Interviewer: What surface does this nanobody cover on its target, an NTP pyrophosphohydrolase MazG-like domain-containing protein?

The target: MGKADELAFPNAMRTIQDFQAFHRWLDEKNSFNTDIFLNMTLLSGEVGEVAQVLKKVHWLTESERTSGEPAIPIEEALAQNRENLGQELADCLAYIFKLANYTGVDLQEAYLQKMETNMHRTWKVSKQEDEPAK

The starting nanobody: QVQLQESGGGLVQAGGSLRLSCAASGNIYDLFLMGWYRQAPGKEREFVAAITESGSTNYADSVKGRFTISRDNAKNTVYLQMNSLKPEDTAVYYCASPFGEYWGQGTQVTVSS

Predicted structure:
Amino acid sequence: MGKADELAFPNAMRTIQDFQAFHRWLDEKNSFNTDIFLNMTLLSGEVGEVAQVLKKVHWLTESERTSGEPAIPIEEALAQNRENLGQELADCLAYIFKLANYTGVDLQEAYLQKMETNMHRTWKVSKQEDEPAK
Amino acid sequence: QVQLQESGGGLVQAGGSLRLSCAASGNIYDLFLMGWYRQAPGKEREFVAAITESGSTNYADSVKGRFTISRDNAKNTVYLQMNSLKPEDTAVYYCASPFGEYWGQGTQVTVSS
Repeated sequence: MGKADELAFPNAMRTIQDFQAFHRWLDEKNSFNTDIFLNMTLLSGEVGEVAQVLKKVHWLTESERTSGEPAIPIEEALAQNRENLGQELADCLAYIFKLANYTGVDLQEAYLQKMETNMHRTWKVSKQEDEPAK
Repeated sequence: QVQLQESGGGLVQAGGSLRLSCAASGNIYDLFLMGWYRQAPGKEREFVAAITESGSTNYADSVKGRFTISRDNAKNTVYLQMNSLKPEDTAVYYCASPFGEYWGQGTQVTVSS
């Protein structure tokens, strides 16, 4: 015993800025590959994992399942998969913080500026007509 | 490589106040999260308070409302203001880097009843 990593270090991280700083530290310690095109590919993979979990949730709620088992309510299907869904969403979030670091983006500032703009918009039934082409 | 140097410990009467300082130098990535731990004689080292470079904080339940952690990023210095001190606060106080990777030498705080 002598290494401080054997002691509980309470999580003081609460903001997007804190999480970006944590990922800078983690990258430094592990010498992760910082290539932005590779990391965007890895993020896309994690989005695919989220989609796979949600596909399973949808399958559980189908009134006619090929397995022969009865459909379950969506709230139950979500509950059965909440831990896995949380893990995959957290992986997506981690890659977003890493990409922001590698591209020099202050994500907290960017998010707040974008949301301020959104708060002054009038939403229509079709959101696509109100957003810039991307 | 991070170097941490604590100061400000001493003897104080119960109900009194004391302010600890930790001067830090080294790799800026290792300074994003700094904190204080303490170790009383015969006990395990325990968490006291932590602060991020953005100013987010966390405190052990035993010190909430009595201790305040702060930092001056320009000086790379972290402070622990300890008010309403109790004999139970008697310990060696250590400054630590993220997740306790680096430690200072410790500074003794003694609270007399």

Designer: A loop carrying Phe9, Ala12 and Arg14, then a helix presenting Asp18, Ala21, Phe22, Arg24, Trp25, Glu28 and Lys29. All structures and binding effects here are computed, and none is tested experimentally. Numbering runs sequentially along each chain, without an antibody scheme.

Interviewer: The first round swaps T57Y/N58D in the binder's CDR2. Thr57's backbone hydrogen-bonds to target Arg14, and Asn58 rests on target Ala12. Could this cost some grip?

Designer: No, the predicted grip tightens. Tyr57 only grazes the loop, while Asp58 meets target Asn11 and Ala12 and forms a salt bridge with Arg14. Charge pairing plausibly helps, though neither swap is isolated. This becomes the incumbent, the best design so far.

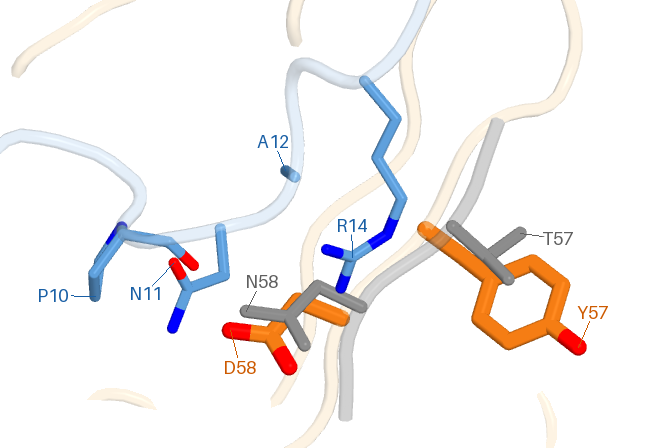
T57Y/N58D near target Asn11, Ala12 and Arg14, with old side chains gray, new ones orange and target residues blue. Throughout, dashed lines are the polar contacts of just the one model drawn; the text follows the consensus of the predictions, so the two can differ.

Interviewer: In CDR1, Tyr29 lies against target Arg24 and Glu28; in CDR3, Glu101 pairs with target Lys29. Is Y29T/E101D an improvement?

Designer: Predicted binding is neither better nor worse, so the incumbent stays. Thr29 adds target Trp25, but binder Asp101 and Asp30 both lack salt bridges to Lys29. Gains and losses may cancel.

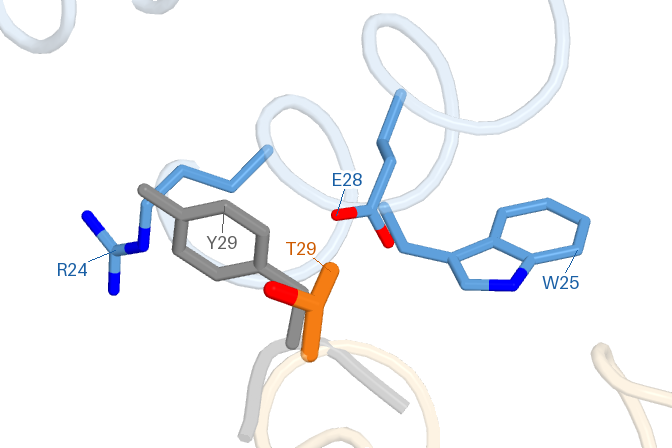
Y29T beside target Arg24, Trp25 and Glu28.

Interviewer: Next, F32L/D58E/E101L/Y102G. Phe32 contacts target Met13, Ala21, Phe22 and Trp25; Asp58 and Glu101 make salt bridges; Tyr102 brushes target Lys29. Weaker or stronger?

Designer: Much weaker, in the prediction. The pose shifts, Leu32 retains only Ala21, and Leu101 cannot pair with Lys29, though Glu58 keeps its bridge. Lost aromatic packing is one likely cause.

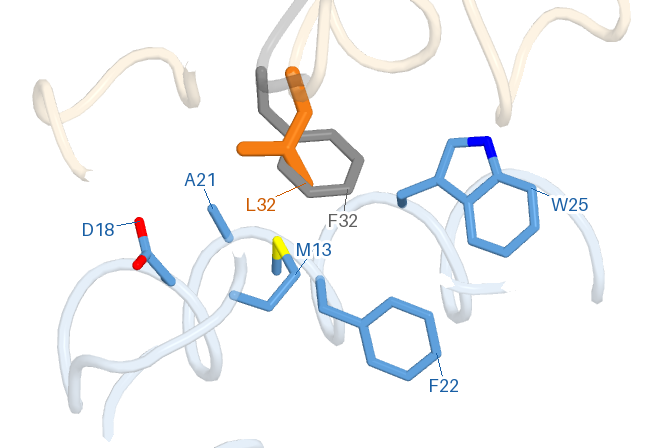
F32L with target Met13, Ala21, Phe22 and Trp25.

Interviewer: Y29T/F99M changes Tyr29 again, plus CDR3's Phe99, which sits against target Phe22 and Trp25. Is binding better, or not?

Designer: Not better; the estimate is about unchanged. Thr29 again reaches Trp25, and Met99 keeps both aromatic partners while adding target Phe9. A flexible hydrophobic side chain apparently serves here too.

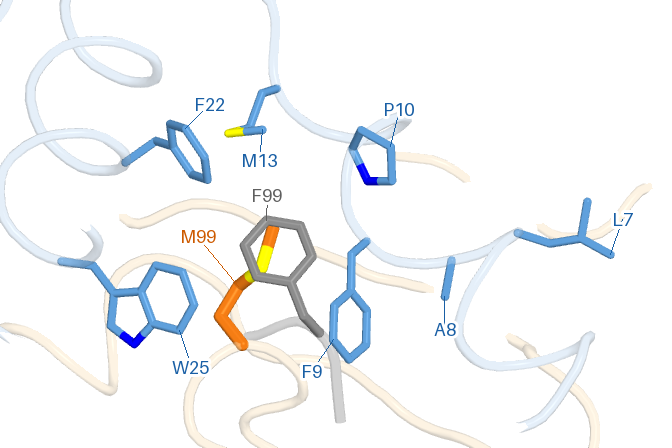
F99M among target Phe9, Phe22 and Trp25.

Interviewer: Could D30N/L33D/S54L/G100L cost grip? Asp30 bonds to target Trp25 and Lys29, Ser54 to target Asp18, while Leu33 and Gly100 skim target Ala12 and Leu7 respectively.

Designer: Yes, the modelled grip loosens sharply, and no reliable pose emerges. Removing Ser54's hydroxyl or putting charge near the hydrophobic loop could each hurt.

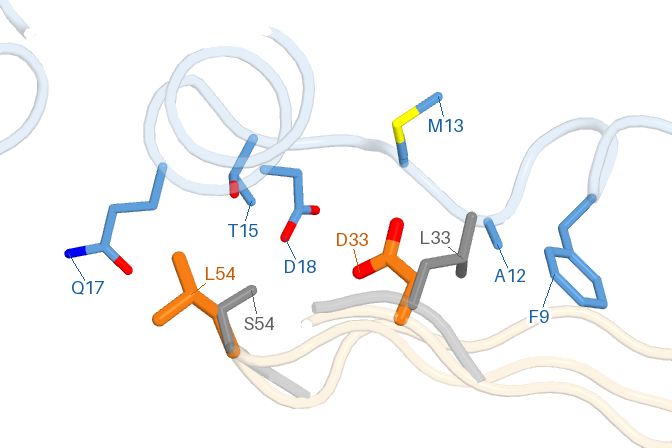
L33D and S54L, laid onto the earlier design's pose, near target Phe9, Ala12 and Asp18.

Interviewer: F32A/D58M replaces the ring against the target's helix and the acid paired with its Arg14. An improvement?

Designer: No, a large predicted regression, with the binder's placement uncertain. Alanine probably cannot fill the ring's space, and methionine offers no charge.

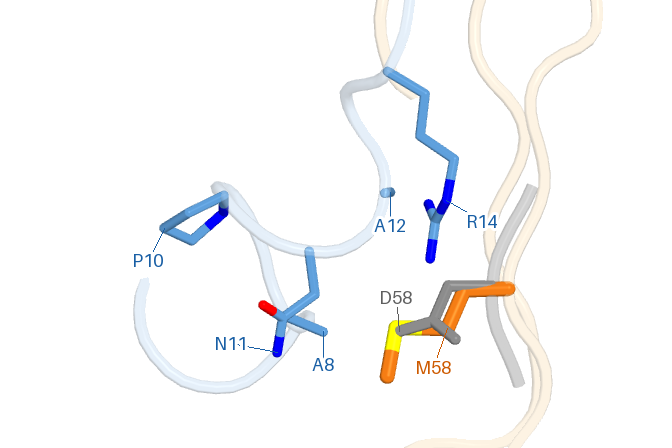
D58M near target Asn11, Ala12 and Arg14.

Interviewer: Does Y29H/F99L weaken or strengthen the association? Tyr29 still contacts target Arg24 and Glu28, and Phe99 target Phe22 and Trp25.

Designer: Neither, as computed. His29 keeps Arg24 and hydrogen-bonds to Glu28; Leu99 keeps both aromatic partners. Neither position seems to need its original ring.

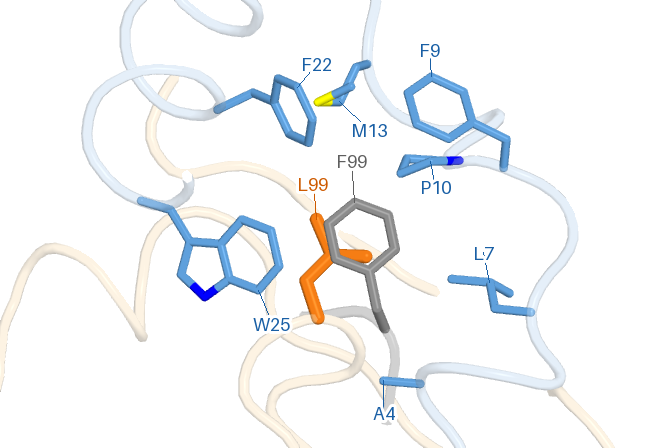
F99L beside target Phe22 and Trp25.

Interviewer: Now F32L/S56Y/D58V/F99Y. Ser56 touches target Arg14 and hydrogen-bonds to Asp18, Asp58 pairs with Arg14, and both phenylalanines press on the helix. Better, or not?

Designer: Not. Predicted binding is far worse, without a trustworthy pose. Several contact points change together, so the cause is unclear, though Phe32 is again among them.

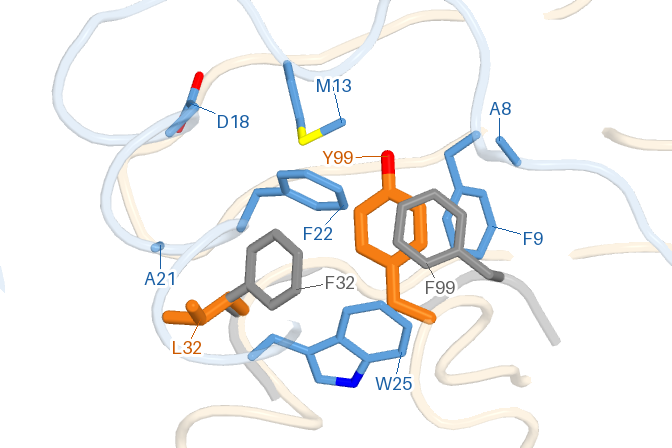
F99Y and F32L, laid onto the earlier design's pose, near target Met13, Phe22 and Trp25.

Interviewer: Could D30Q/T52I/S56W/P98D cost grip? Thr52 and Ser56 hydrogen-bond to target Asp18; Asp30 bonds to target Trp25 and Lys29; Pro98 leans on Trp25.

Designer: Yes, the expected grip loosens greatly, and the model finds no convincing arrangement. Trading two small hydroxyl-bearing residues for hydrophobic bulk probably leaves Asp18 short of partners.

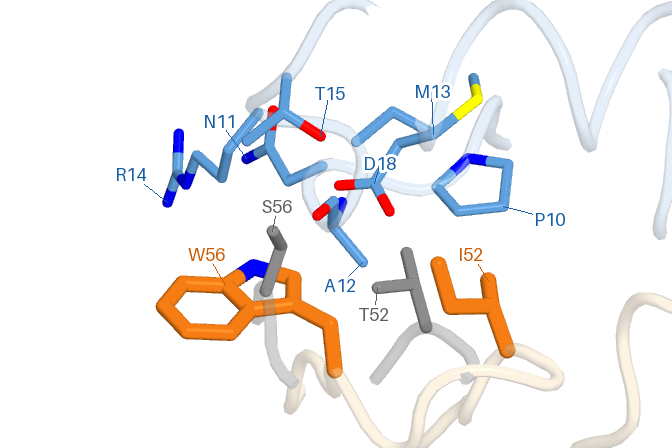
S56W and T52I around target Arg14 and Asp18.

Interviewer: S56D/Y57A changes that serine bonded to target Asp18 and the tyrosine grazing the loop. Does it improve binding?

Designer: No, the prediction is a regression. Ala57 recovers the backbone hydrogen bond to target Arg14, but Asp56 puts negative charge beside Asp18, and repulsion likely outweighs that gain.

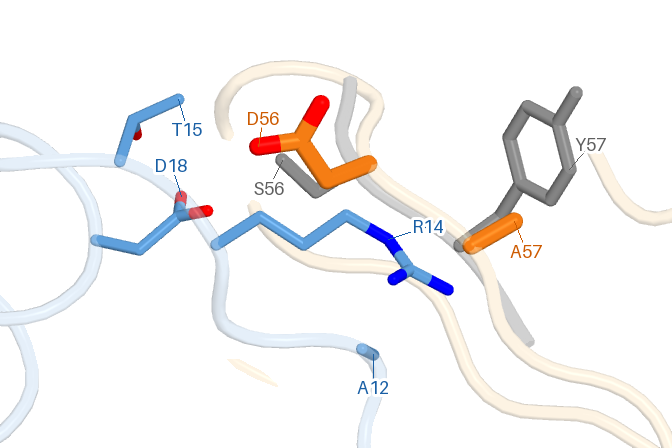
S56D/Y57A near target Arg14 and Asp18.

Interviewer: With S56I/P98A, the old residues touch target Arg14 and Asp18, and Trp25, respectively. Weaker or stronger?

Designer: It greatly weakens the computed association, leaving the pose unresolved. Isoleucine cannot replace serine's hydrogen bond, though losing proline may also alter CDR3.

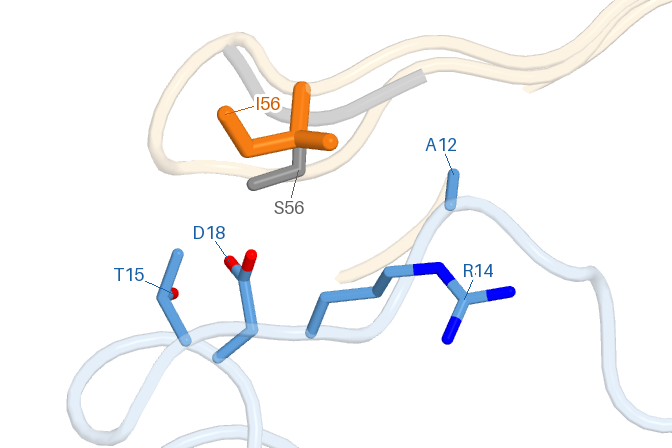
S56I beside target Arg14 and Asp18.

Interviewer: Then A50V/A96G/P98V/F99E. Ala50 brushes target Ala12, Ala96 has no lasting contact, and Pro98 and Phe99 meet target Trp25, the latter also Phe22. Is binding better?

Designer: No, it is predicted to be far worse, with no dependable pose. Unlike methionine or leucine, Glu99 would bring charge into an aromatic patch, one plausible cause among these swaps.

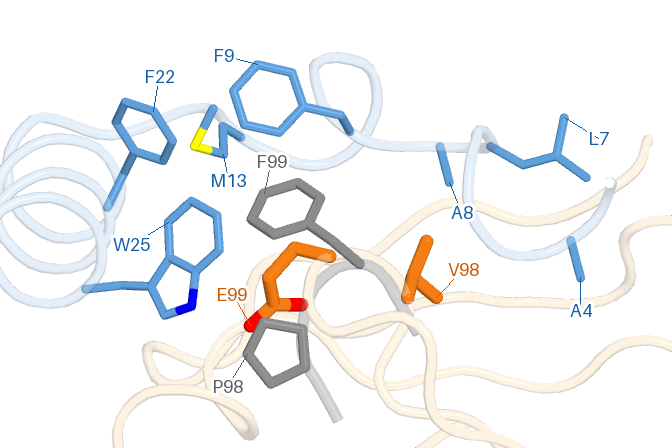
F99E and P98V near target Phe9, Phe22 and Trp25.

Interviewer: Y29T/L33I changes the tyrosine on target Arg24 and Glu28, and the leucine skimming target Ala12. Could that cost grip?

Designer: No, the modelled grip tightens, making this the incumbent. Thr29 adds target Trp25 and Ile33 packs against target Pro10, although binder Asp30 loses its salt bridge. Y29T made little difference in earlier pairings, which hints at Ile33's fit against the loop without isolating it.

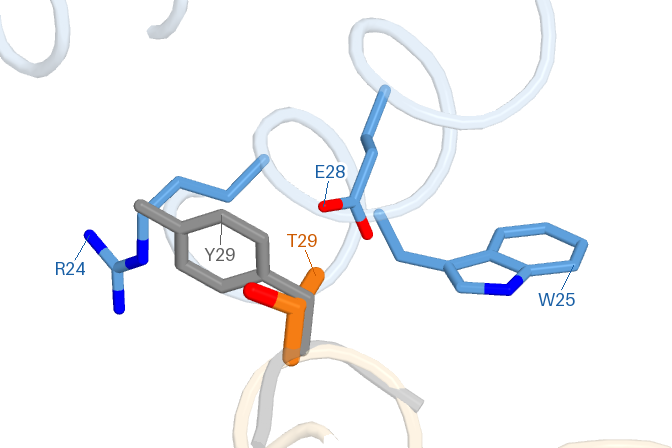
Y29T with target Arg24, Trp25 and Glu28.

Interviewer: Ser56 still bonds to target Asp18, and Asp58 now simply rests on target Asn11 and Ala12. Is S56A/D58K an improvement?

Designer: No, a predicted regression. Ala56 loses the hydrogen bond, and Lys58 brings positive charge close to target Arg14. Both probably count against it.

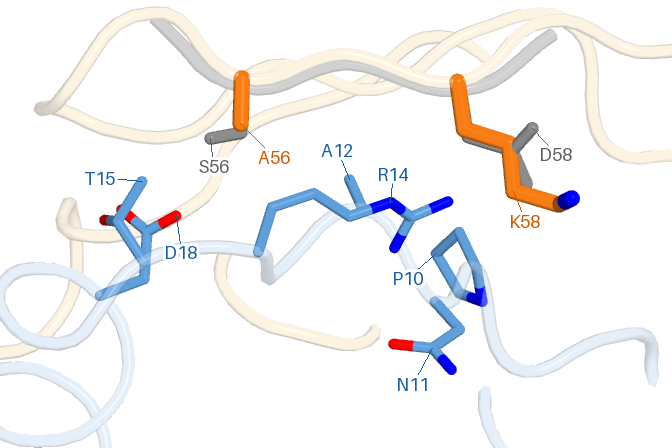
D58K/S56A near target Ala12, Arg14 and Asp18.

Interviewer: Consider T29N/A96I/P98G/E101D. Thr29 contacts target Arg24, Trp25 and Glu28; Ala96 touches nothing steadily; Pro98 meets Trp25; Glu101 pairs with target Lys29. Weaker or stronger?

Designer: It strengthens the predicted association, and all these swaps carry forward. Asn29 hydrogen-bonds to Glu28, Asp101 keeps the salt bridge, and Gly98 only grazes Trp25. Ile96 reaches target Phe9, as does binder framework residue Phe47. Better enclosure of that ring may explain the gain, but no single swap can claim it.

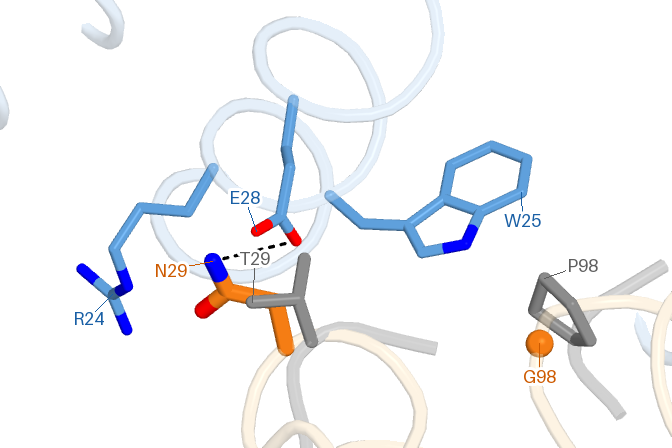
T29N and P98G near target Arg24, Trp25 and Glu28.

Interviewer: Which design comes out best overall?

Designer: That one, with a confidently modelled interface and predicted binding far better than the start. It carries Y29N/L33I/T57Y/N58D/A96I/P98G/E101D.

Its sequence: QVQLQESGGGLVQAGGSLRLSCAASGNINDLFIMGWYRQAPGKEREFVAAITESGSYDYADSVKGRFTISRDNAKNTVYLQMNSLKPEDTAVYYCISGFGDYWGQGTQVTVSS

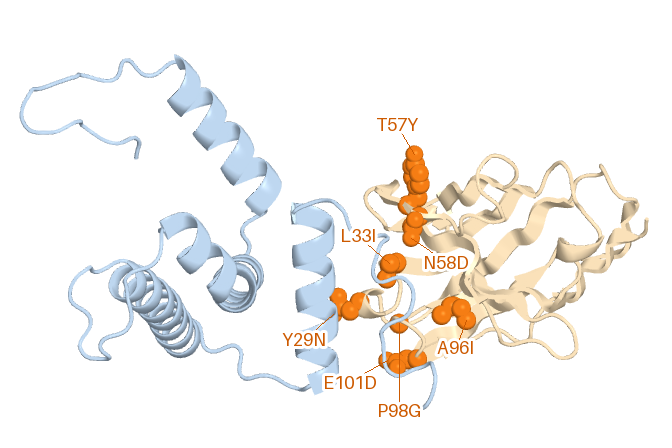
The whole final complex, with the target pale blue, the binder pale orange and side chains differing from the start as orange spheres.

Interviewer: So what does this target want from a binder?

Designer: The predictions favor hydrophobic cover for target Phe9, from binder Ile33, Tyr37, Phe47, Ala50 and Ile96. Against the helix, they favor Phe32 and a sizeable hydrophobic residue at binder position 99. Target Asp18 suits the small hydroxyl-bearing side chains of binder Thr52, Ser54 and Ser56. At the edges, binder Asn29 hydrogen-bonds to target Glu28, Asp30 to target Trp25, and Asp101 pairs with target Lys29. Aspartate suits binder position 58, though its salt bridge does not persist.

Since swaps always come in groups, the cautions are inferences: avoid shrinking binder Phe32, replacing the hydroxyls around target Asp18, pushing charge into hydrophobic patches, or placing like charges beside target Asp18 or Arg14.